Engineer: What is the target, and where does the binder sit?

Analyst: It is a phage tail protein, possibly just one domain. A 94-residue minibinder lies against several of its strands, the neighbouring loops and part of a helix. All structures and binding effects here are computed, and none has been measured.

Engineer: The target sequence is: MSFSINRTVSVLRTTDTGIPLSPESEDISLTFKVSGLTISEAGNMAVVMVSADAGATYQFFENANIADPSVTSLEGAEKYIRTTSKYQ

The starting binder, our first baseline, is: SIIFIFAEDDNVIVRIYRKDGVYIILFMNKLPSGRTQAAYQFFKDDKFVDGGDFILPPNIDIDDDSLKELVKLLKKKFGFDVEPADFIKPGELN

The predicted pose of the binder on its target:
Amino acid sequence: MSFSINRTVSVLRTTDTGIPLSPESEDISLTFKVSGLTISEAGNMAVVMVSADAGATYQFFENANIADPSVTSLEGAEKYIRTTSKYQ
Amino acid sequence: SIIFIFAEDDNVIVRIYRKDGVYIILFMNKLPSGRTQAAYQFFKDDKFVDGGDFILPPNIDIDDDSLKELVKLLKKKFGFDVEPADFIKPGELN
């Protein structure tokens, strides 16, 4: 289960000899998924992974707090995270 | 008590340490560079203590060698002495 958002990022560029060029902005599609959910009395926490290559590879993005204690599934955690401001 | 739910994902390997009120959860994947990344969550006495990731040296695959390296990194960062053999797979929690 995953969801995607579009982001404008700053791309740092250099020549092949290492001379810095002006940064450019680029629009990219980021795909997120929840790879784990920890449920405890102290709160629930999701491991969020991100892909910049349409899900071909993923890397760690964050350990996200899930403030809603009724969220007890990977699908539910994904839906919760998708609604938060960081992922808008 | 703490409940763990993990995705079935061929690209992410999970390992769990559970002893003496300490839980360490590792999520390991390959970066585009080919290097292994290991994300961690550290809990003590049912409280989240810290989380983050390590990027392992080149040519260390996701296997027992990655756990040997991660144990060294965990000791360096947090002062914990854990053994690679103390980490189990998700299906071994019972």
């Amino acid at each position: 289960m995953s969801f995607s958002i579009n982001r404008t990022v700053s791309v740092l560029r250099t020549t092949d000899t290492g001379i810095p060029l002006s940064p450019e902005s680029e629009d990219i599609s980021l795909t997120f998924k929840v790879s784990g959910l920890t449920i405890s009395e102290a709160g629930n926490m999701a491991v969020v992974m991100v892909s910049a290559d349409a899900g071909a590879t993923y890397q760690f993005f964050e350990n996200a707090n899930i403030a809603d204690p009724s969220v007890t599934s990977l699908e539910g955690a994904e839906k919760y995270i998708r609604t938060t401001s960081k992922y808008q | 008590s703490i409940i763990f739910i993990f995705a079935e994902d061929d690209n992410v390997i999970v390992r769990i340490y559970r002893k003496d009120g300490v839980y360490i959860i590792l999520f390991m994947n390959k970066l585009p560079s080919g290097r292994t990344q290991a994300a961690y969550q550290f809990f003590k006495d049912d409280k989240f203590v810290d989380g983050g990731d390590f990027i392992l040296p080149p040519n260390i695959d996701i296997d027992d060698d990655s756990l040997k390296e991660l144990v060294k990194l965990l000791k360096k960062k947090f002062g914990f002495d854990v053994e690679p053999a103390d980490f189990i797979k998700p299906g071994e929690l019972n």

My colleague expects that changing Asn29 to His, in the binder's third strand, weakens binding. Is that so?

Analyst: No, predicted binding improves, and His29 enters the baseline. Asn29 packs on target Met49 and hydrogen-bonds to the backbone of Tyr58. Histidine gives up that bond but lies against both Met49 and Gln59, while binder Pro32 reaches target Thr57. The broader packing may outweigh the lost bond and a lost salt bridge from binder Asp9 to target Lys33.

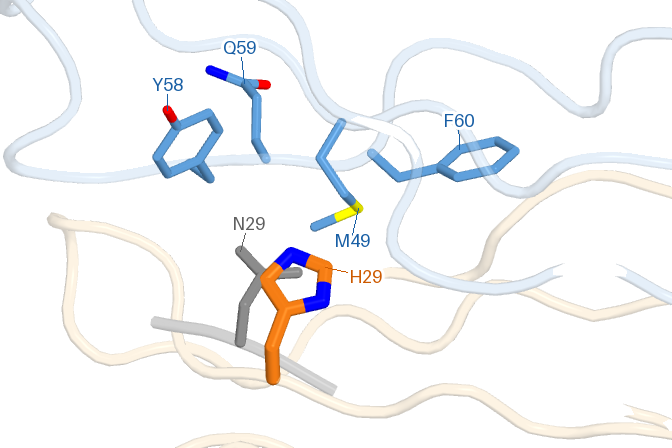
Asn29 to His near target Met49, Tyr58, Gln59 and Phe60, with the old side chain gray, the new orange and target residues blue. Each close-up shows one of several predicted models, with close polar atoms joined by dashes; the text goes by what most predictions agree on, which may be fewer bonds.

Engineer: Does Ala7 to Pro, in the first strand, raise, lower or preserve predicted binding?

Analyst: It lowers it sharply. Ala7 makes a backbone hydrogen bond with target Ser35. Proline packs on Ser35 and Leu74 but loses that bond, probably because it lacks an amide hydrogen and suits strand pairing poorly.

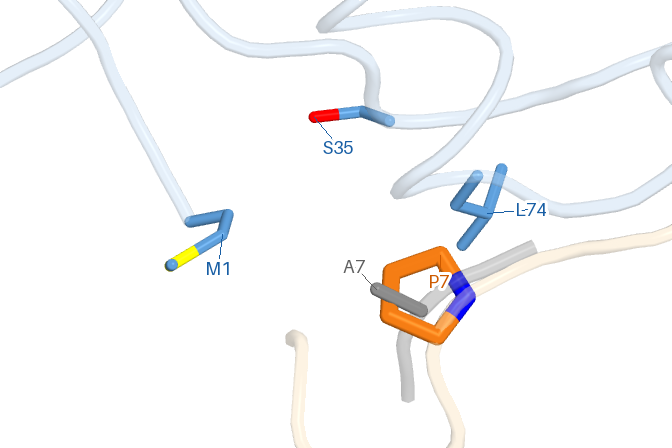
Ala7 to Pro near target Ser35 and Leu74.

Engineer: How should Gln41 to Phe, in the fourth strand, rank against the baseline?

Analyst: Far below it in predicted binding. Gln41 hydrogen-bonds to target Thr38 and Asn63 and packs on Met45. With phenylalanine, no reliable complex emerges. The ring is bulkier and cannot make those bonds, which suggests this spot needs a polar partner.

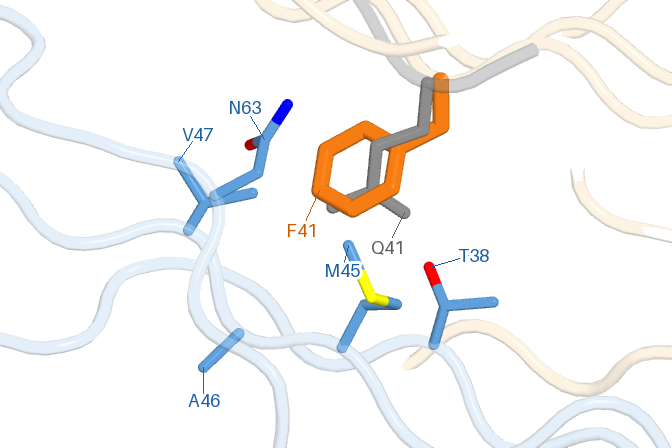
Gln41 to Phe near target Thr38, Met45 and Asn63.

Engineer: Is my colleague right to expect weaker binding from Ile3 to Val, Leu31 to Tyr, Ala39 to Met and Lys47 to Trp together?

Analyst: Yes, the prediction is weaker. Val3 keeps the backbone bond to target Ile39, and Tyr31 stays on Gln59. Met39 adds target Val47 and Met49 to alanine's Phe60 contact, and Trp47 packs on Ala42, which lysine only grazes. Binder Phe27 loses target Met49, so crowding is possible, but no single replacement can be blamed.

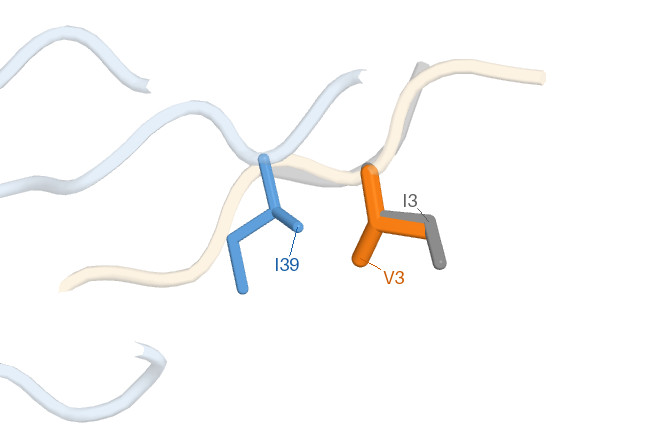
Ile3 to Val beside target Ile39.

Engineer: What happens to binding with Ala7 to Leu, Ala39 to Glu, Lys47 to Glu and Phe48 to Leu?

Analyst: It is predicted to fall steeply, with no dependable placement of the binder. In the baseline, these positions meet target Ser35, Phe60, Ala42 and Met45, respectively. A charge against Phe60 could be costly, though this candidate cannot separate the causes.

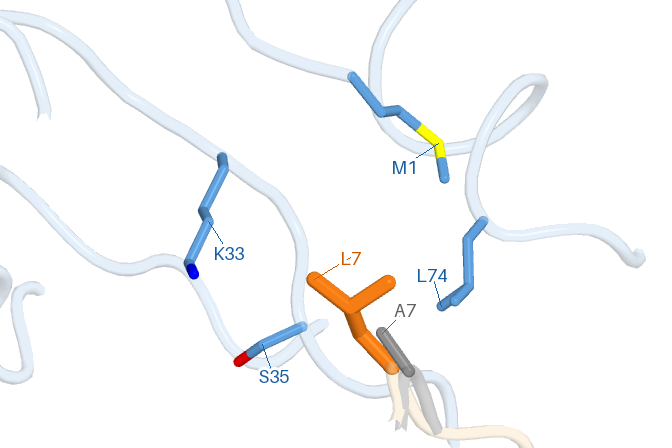
Ala7 to Leu near target Lys33, Ser35 and Leu74.

Engineer: Where does Phe43 to Leu, in the fourth strand, rank?

Analyst: Below the baseline in modelled binding. Both side chains pack on target Thr38, but leucine may cover it less fully than a flat ring. Binder Phe4 also loses target Gly36 and Leu37, and restoring the salt bridge to target Lys33 evidently does not compensate.

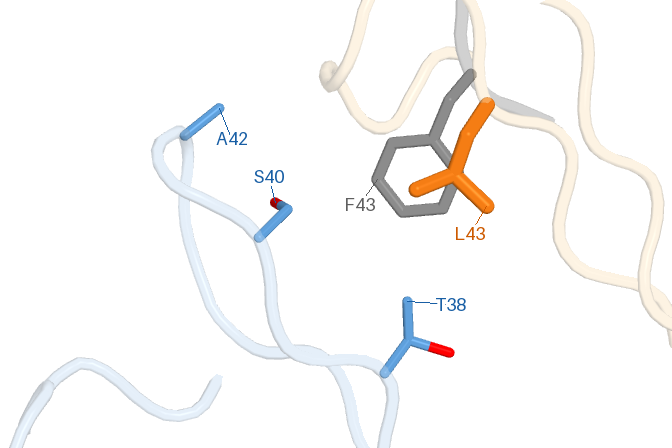
Phe43 to Leu near target Thr38, Ser40 and Ala42.

Engineer: A colleague suspects that combining Ile2 to Asn, Ile3 to Met, Ile5 to Ser and Phe27 to Leu weakens binding. Do you agree?

Analyst: No, this candidate is predicted to bind more strongly and becomes the baseline, with all four replacements. Met3 adds packing on target Ile39 to its backbone bond, and binder Asp10 gains a salt bridge with target Lys33. Ser5 keeps the backbone bond to target Leu37 but loses Leu74. Asn2 leaves target Ser40, and Leu27 retains Ser35 without Val47 or Met49. The gain belongs to the set.

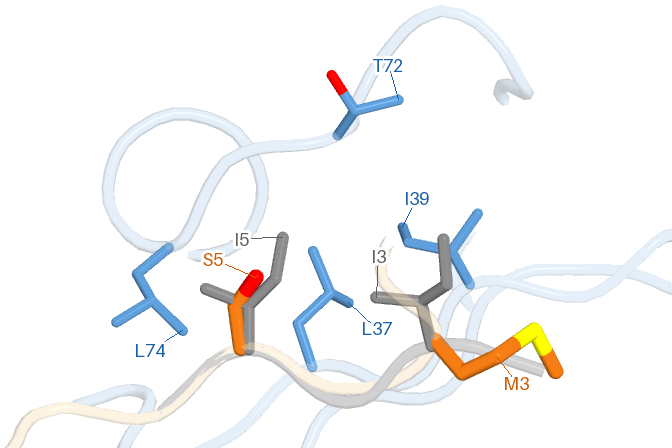
Ile5 to Ser and Ile3 to Met near target Leu37, Ile39 and Leu74.

Engineer: Does Phe48 to Tyr, in the fifth strand, strengthen, weaken or preserve binding?

Analyst: It preserves predicted binding, so Phe48 stays. Either ring packs on target Met45, and the added hydroxyl seems to contribute little.

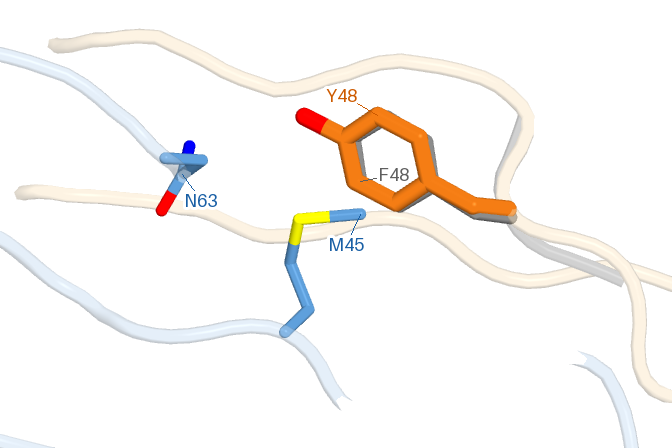
Phe48 to Tyr near target Met45 and Asn63.

Engineer: How does Val12 to Ser with Gln37 to Asn compare?

Analyst: The prediction is level with the baseline, which stands. Ser12 brushes target Ser35 from a loop where valine has no steady contact. Asn37 loses glutamine's packing on target Phe60 but keeps the hydrogen bond to its backbone, so a shorter amide appears adequate.

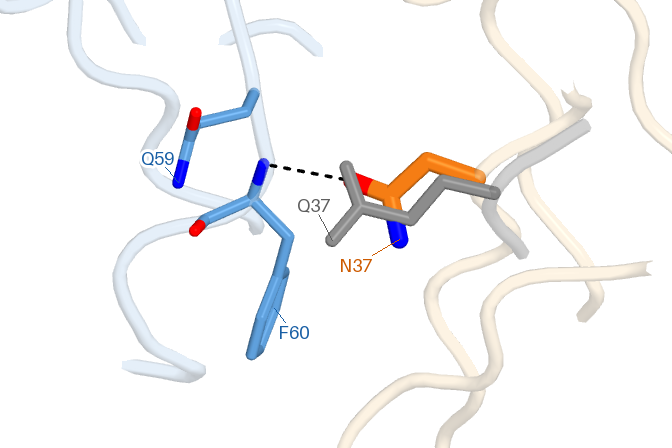
Gln37 to Asn near target Gln59 and Phe60.

Engineer: Would returning Ser5 to Ile weaken binding, as my colleague thinks?

Analyst: No, predicted binding is comparable, and Ser5 remains. Isoleucine keeps the backbone bond to target Leu37 and adds packing on Ile39 and Leu74. The main chain apparently matters more here than the side chain.

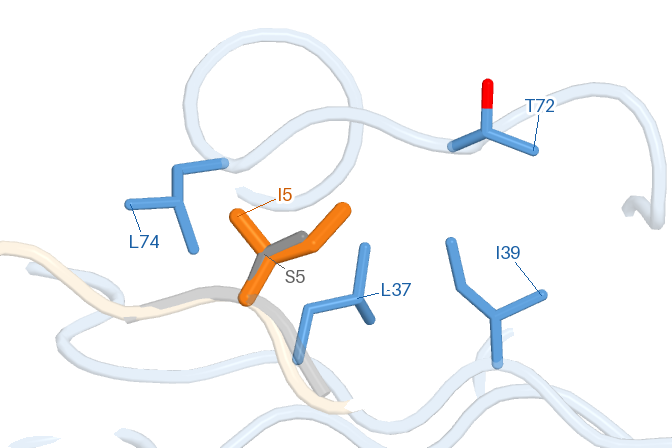
Ser5 to Ile near target Leu37, Ile39 and Leu74.

Engineer: Which way does binding move with Phe4 to His, Asp10 to Tyr, Phe48 to Asp and Asp53 to Glu?

Analyst: Far downward in the prediction, which finds no convincing arrangement. In the baseline, Phe4 covers target Gly36, Leu37, Thr38 and Val47, Asp10 pairs with Lys33, Phe48 rests on Met45, and Asp53 on Phe60. Making nonpolar contacts polar while removing a salt bridge could hurt in several places.

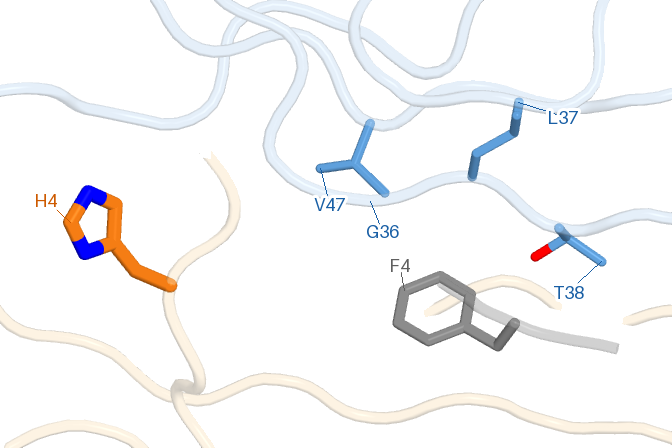
Phe4 to His, laid onto the earlier design's pose, near target Gly36, Leu37, Thr38 and Val47.

Engineer: How would you rank His29 to Asp?

Analyst: Far below the baseline in expected binding. Histidine packs on target Met49 and Gln59, whereas aspartate yields no trustworthy complex. The similarly sized asparagine is accommodated in the starting design, so negative charge beside methionine is the likelier problem.

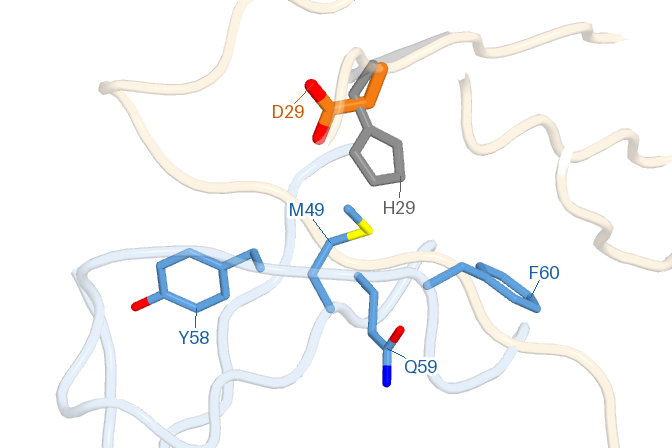
His29 to Asp, laid onto the earlier design's pose, near target Met49 and Gln59.

Engineer: My colleague thinks Phe43 to Asn binds more poorly. What is your opinion?

Analyst: The prediction agrees, by a wide margin. The ring's packing on target Thr38 gives way to an uncertain binding position. Alongside leucine's milder loss, this suggests a need for both size and nonpolar surface.

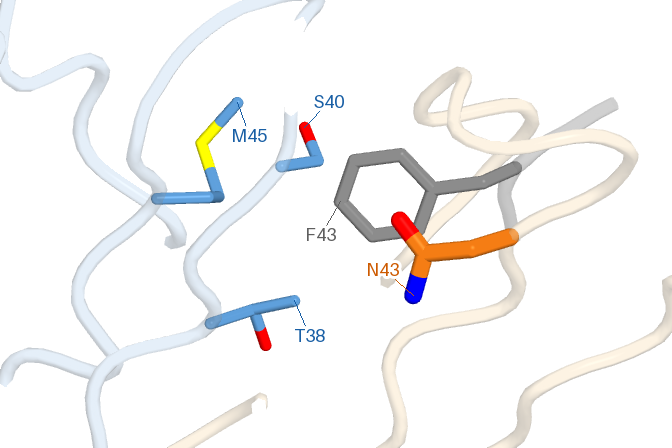
Phe43 to Asn near target Thr38, Ser40 and Met45.

Engineer: Does Gln37 to Lys raise, lower or maintain binding?

Analyst: It greatly lowers predicted binding, leaving no credible docking. Glutamine packs on target Phe60 and hydrogen-bonds to its backbone. Asparagine keeps that bond, but lysine is longer, charged and unable to accept a hydrogen bond, any of which might matter.

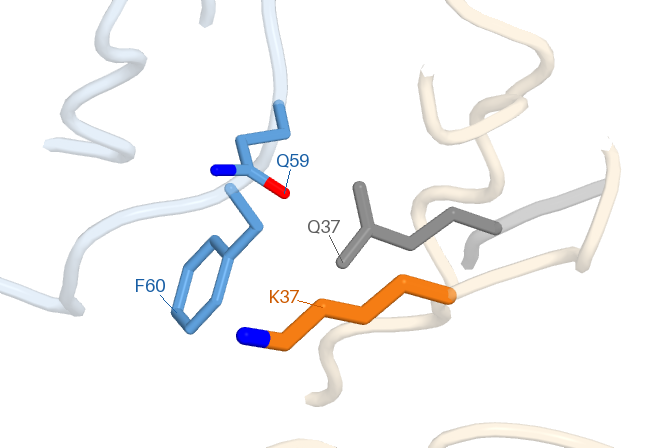
Gln37 to Lys near target Gln59 and Phe60.

Engineer: Where would you place a candidate with Asn2 to Val, Phe4 to Val, Leu31 to Asn and Gly52 to Ser?

Analyst: Level in predicted binding, so the baseline holds. Val4 and Asn31 only skim the target strands where phenylalanine and leucine pack, and positions 2 and 52 remain marginal. Binder Gln37 loses its backbone partner too. New packing by binder Ser5, Ile25 and Leu27 on target Leu74, Thr38 and Val47 may compensate.

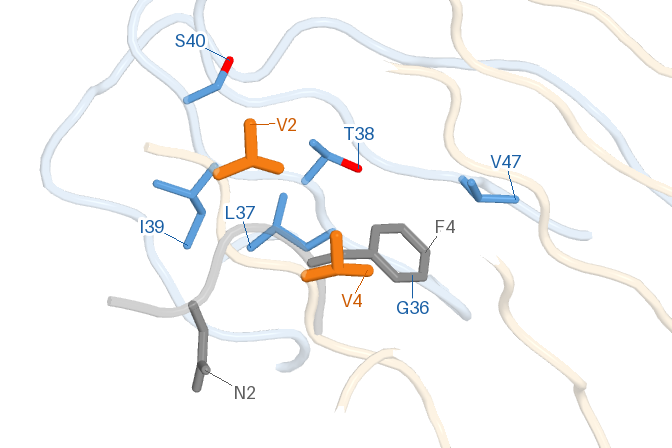
Phe4 to Val and Asn2 to Val near target Leu37, Thr38, Ile39 and Val47.

Engineer: Is my colleague correct that restoring Asn2 to Ile and Leu27 to Phe weakens binding?

Analyst: No, modelled binding strengthens, and both join the baseline. Phe27 packs on target Gly36 and Val47, whereas leucine meets Ser35. Ile2, like asparagine, makes only glancing contact. The strand pairing also slides, with binder Ser5 replacing Met3 as the backbone partner of target Ile39. A ring plausibly suits the space over glycine, but its effect is not isolated.

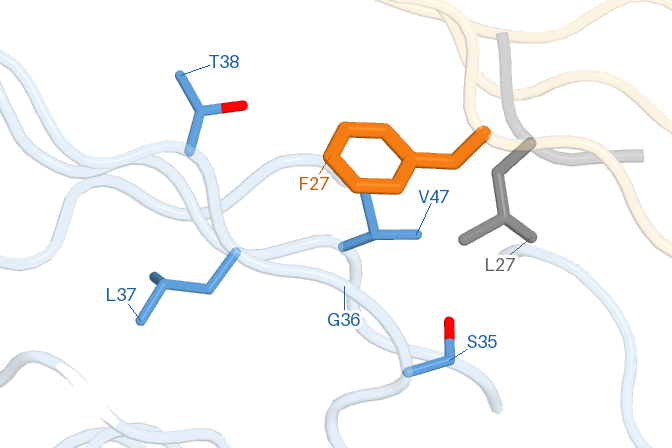
Leu27 to Phe near target Ser35, Gly36 and Val47.

Engineer: What is the effect of Phe4 to Thr, Ser5 to Ile, Phe27 to Thr and Gln37 to Pro?

Analyst: Predicted binding drops heavily, and the binder shifts. Thr4 gains a hydrogen bond to target Thr38, and Ile5 pairs with Leu37 instead of Ile39. Thr27 loses the packing on target Gly36 and Val47, and Pro37 loses Phe60. Those losses, or proline disturbing its strand, could be responsible.

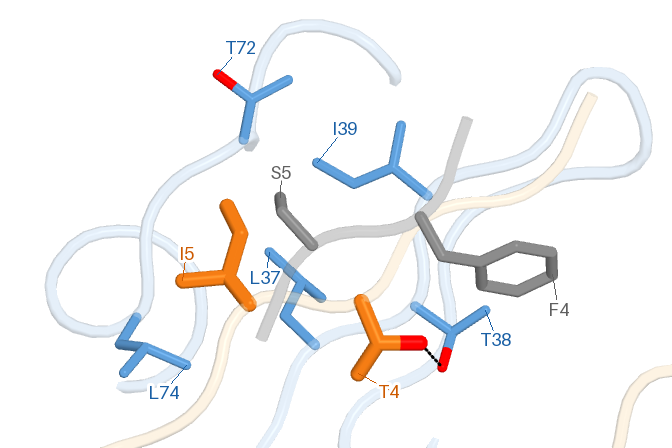
Ser5 to Ile and Phe4 to Thr near target Leu37, Thr38 and Ile39, with the old binder laid onto the new pose.

Engineer: How does Val12 to Leu rank against the baseline?

Analyst: Far lower in predicted binding. Both residues only brush target Ser35, so local contacts do not explain it. The strand pairing slides back, with binder Ser5 bonding to target Leu37, which hints at an indirect effect from this loop.

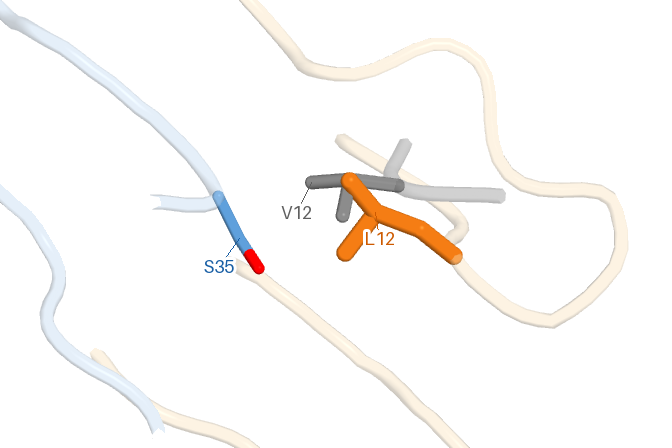
Val12 to Leu beside target Ser35.

Engineer: Which design is best overall?

Analyst: The candidate that restores Ile2 and Phe27. It differs from the start by Ile3 to Met, Ile5 to Ser and Asn29 to His, and is predicted to bind far better, with a confidently modelled interface.

Its sequence is: SIMFSFAEDDNVIVRIYRKDGVYIILFMHKLPSGRTQAAYQFFKDDKFVDGGDFILPPNIDIDDDSLKELVKLLKKKFGFDVEPADFIKPGELN

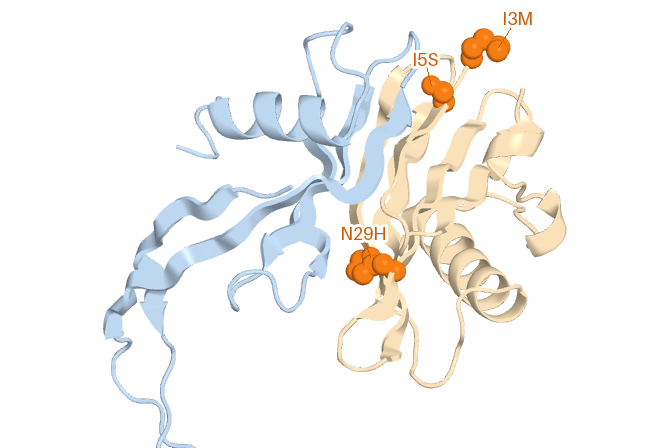
The final complex, with the target pale blue, the binder pale orange and side chains that differ from the start as orange spheres.

Engineer: What does this target want from a binder?

Analyst: The predictions favor a strand that pairs with the target's backbone, here through binder Ser5, Ala7 and Asp9 opposite target Ile39, Leu37 and Ser35. Asp9 also forms a salt bridge with target Lys33.

Across the adjoining face, they favor rings on the binder: Phe27 over target Gly36 and Val47, His29 on Met49, Phe43 on Thr38, and Phe48 or Tyr48 on Met45. Neutral amides suit the polar partners, with binder Gln41 bonding to target Thr38 and Asn63, and Gln37 or Asn37 to the backbone of Phe60.

On the binder, they argue against proline at 7, leucine at 12, aspartate at 29, lysine at 37, phenylalanine at 41, and a smaller or polar residue at 43. Added packing alone is no guarantee of better predicted binding.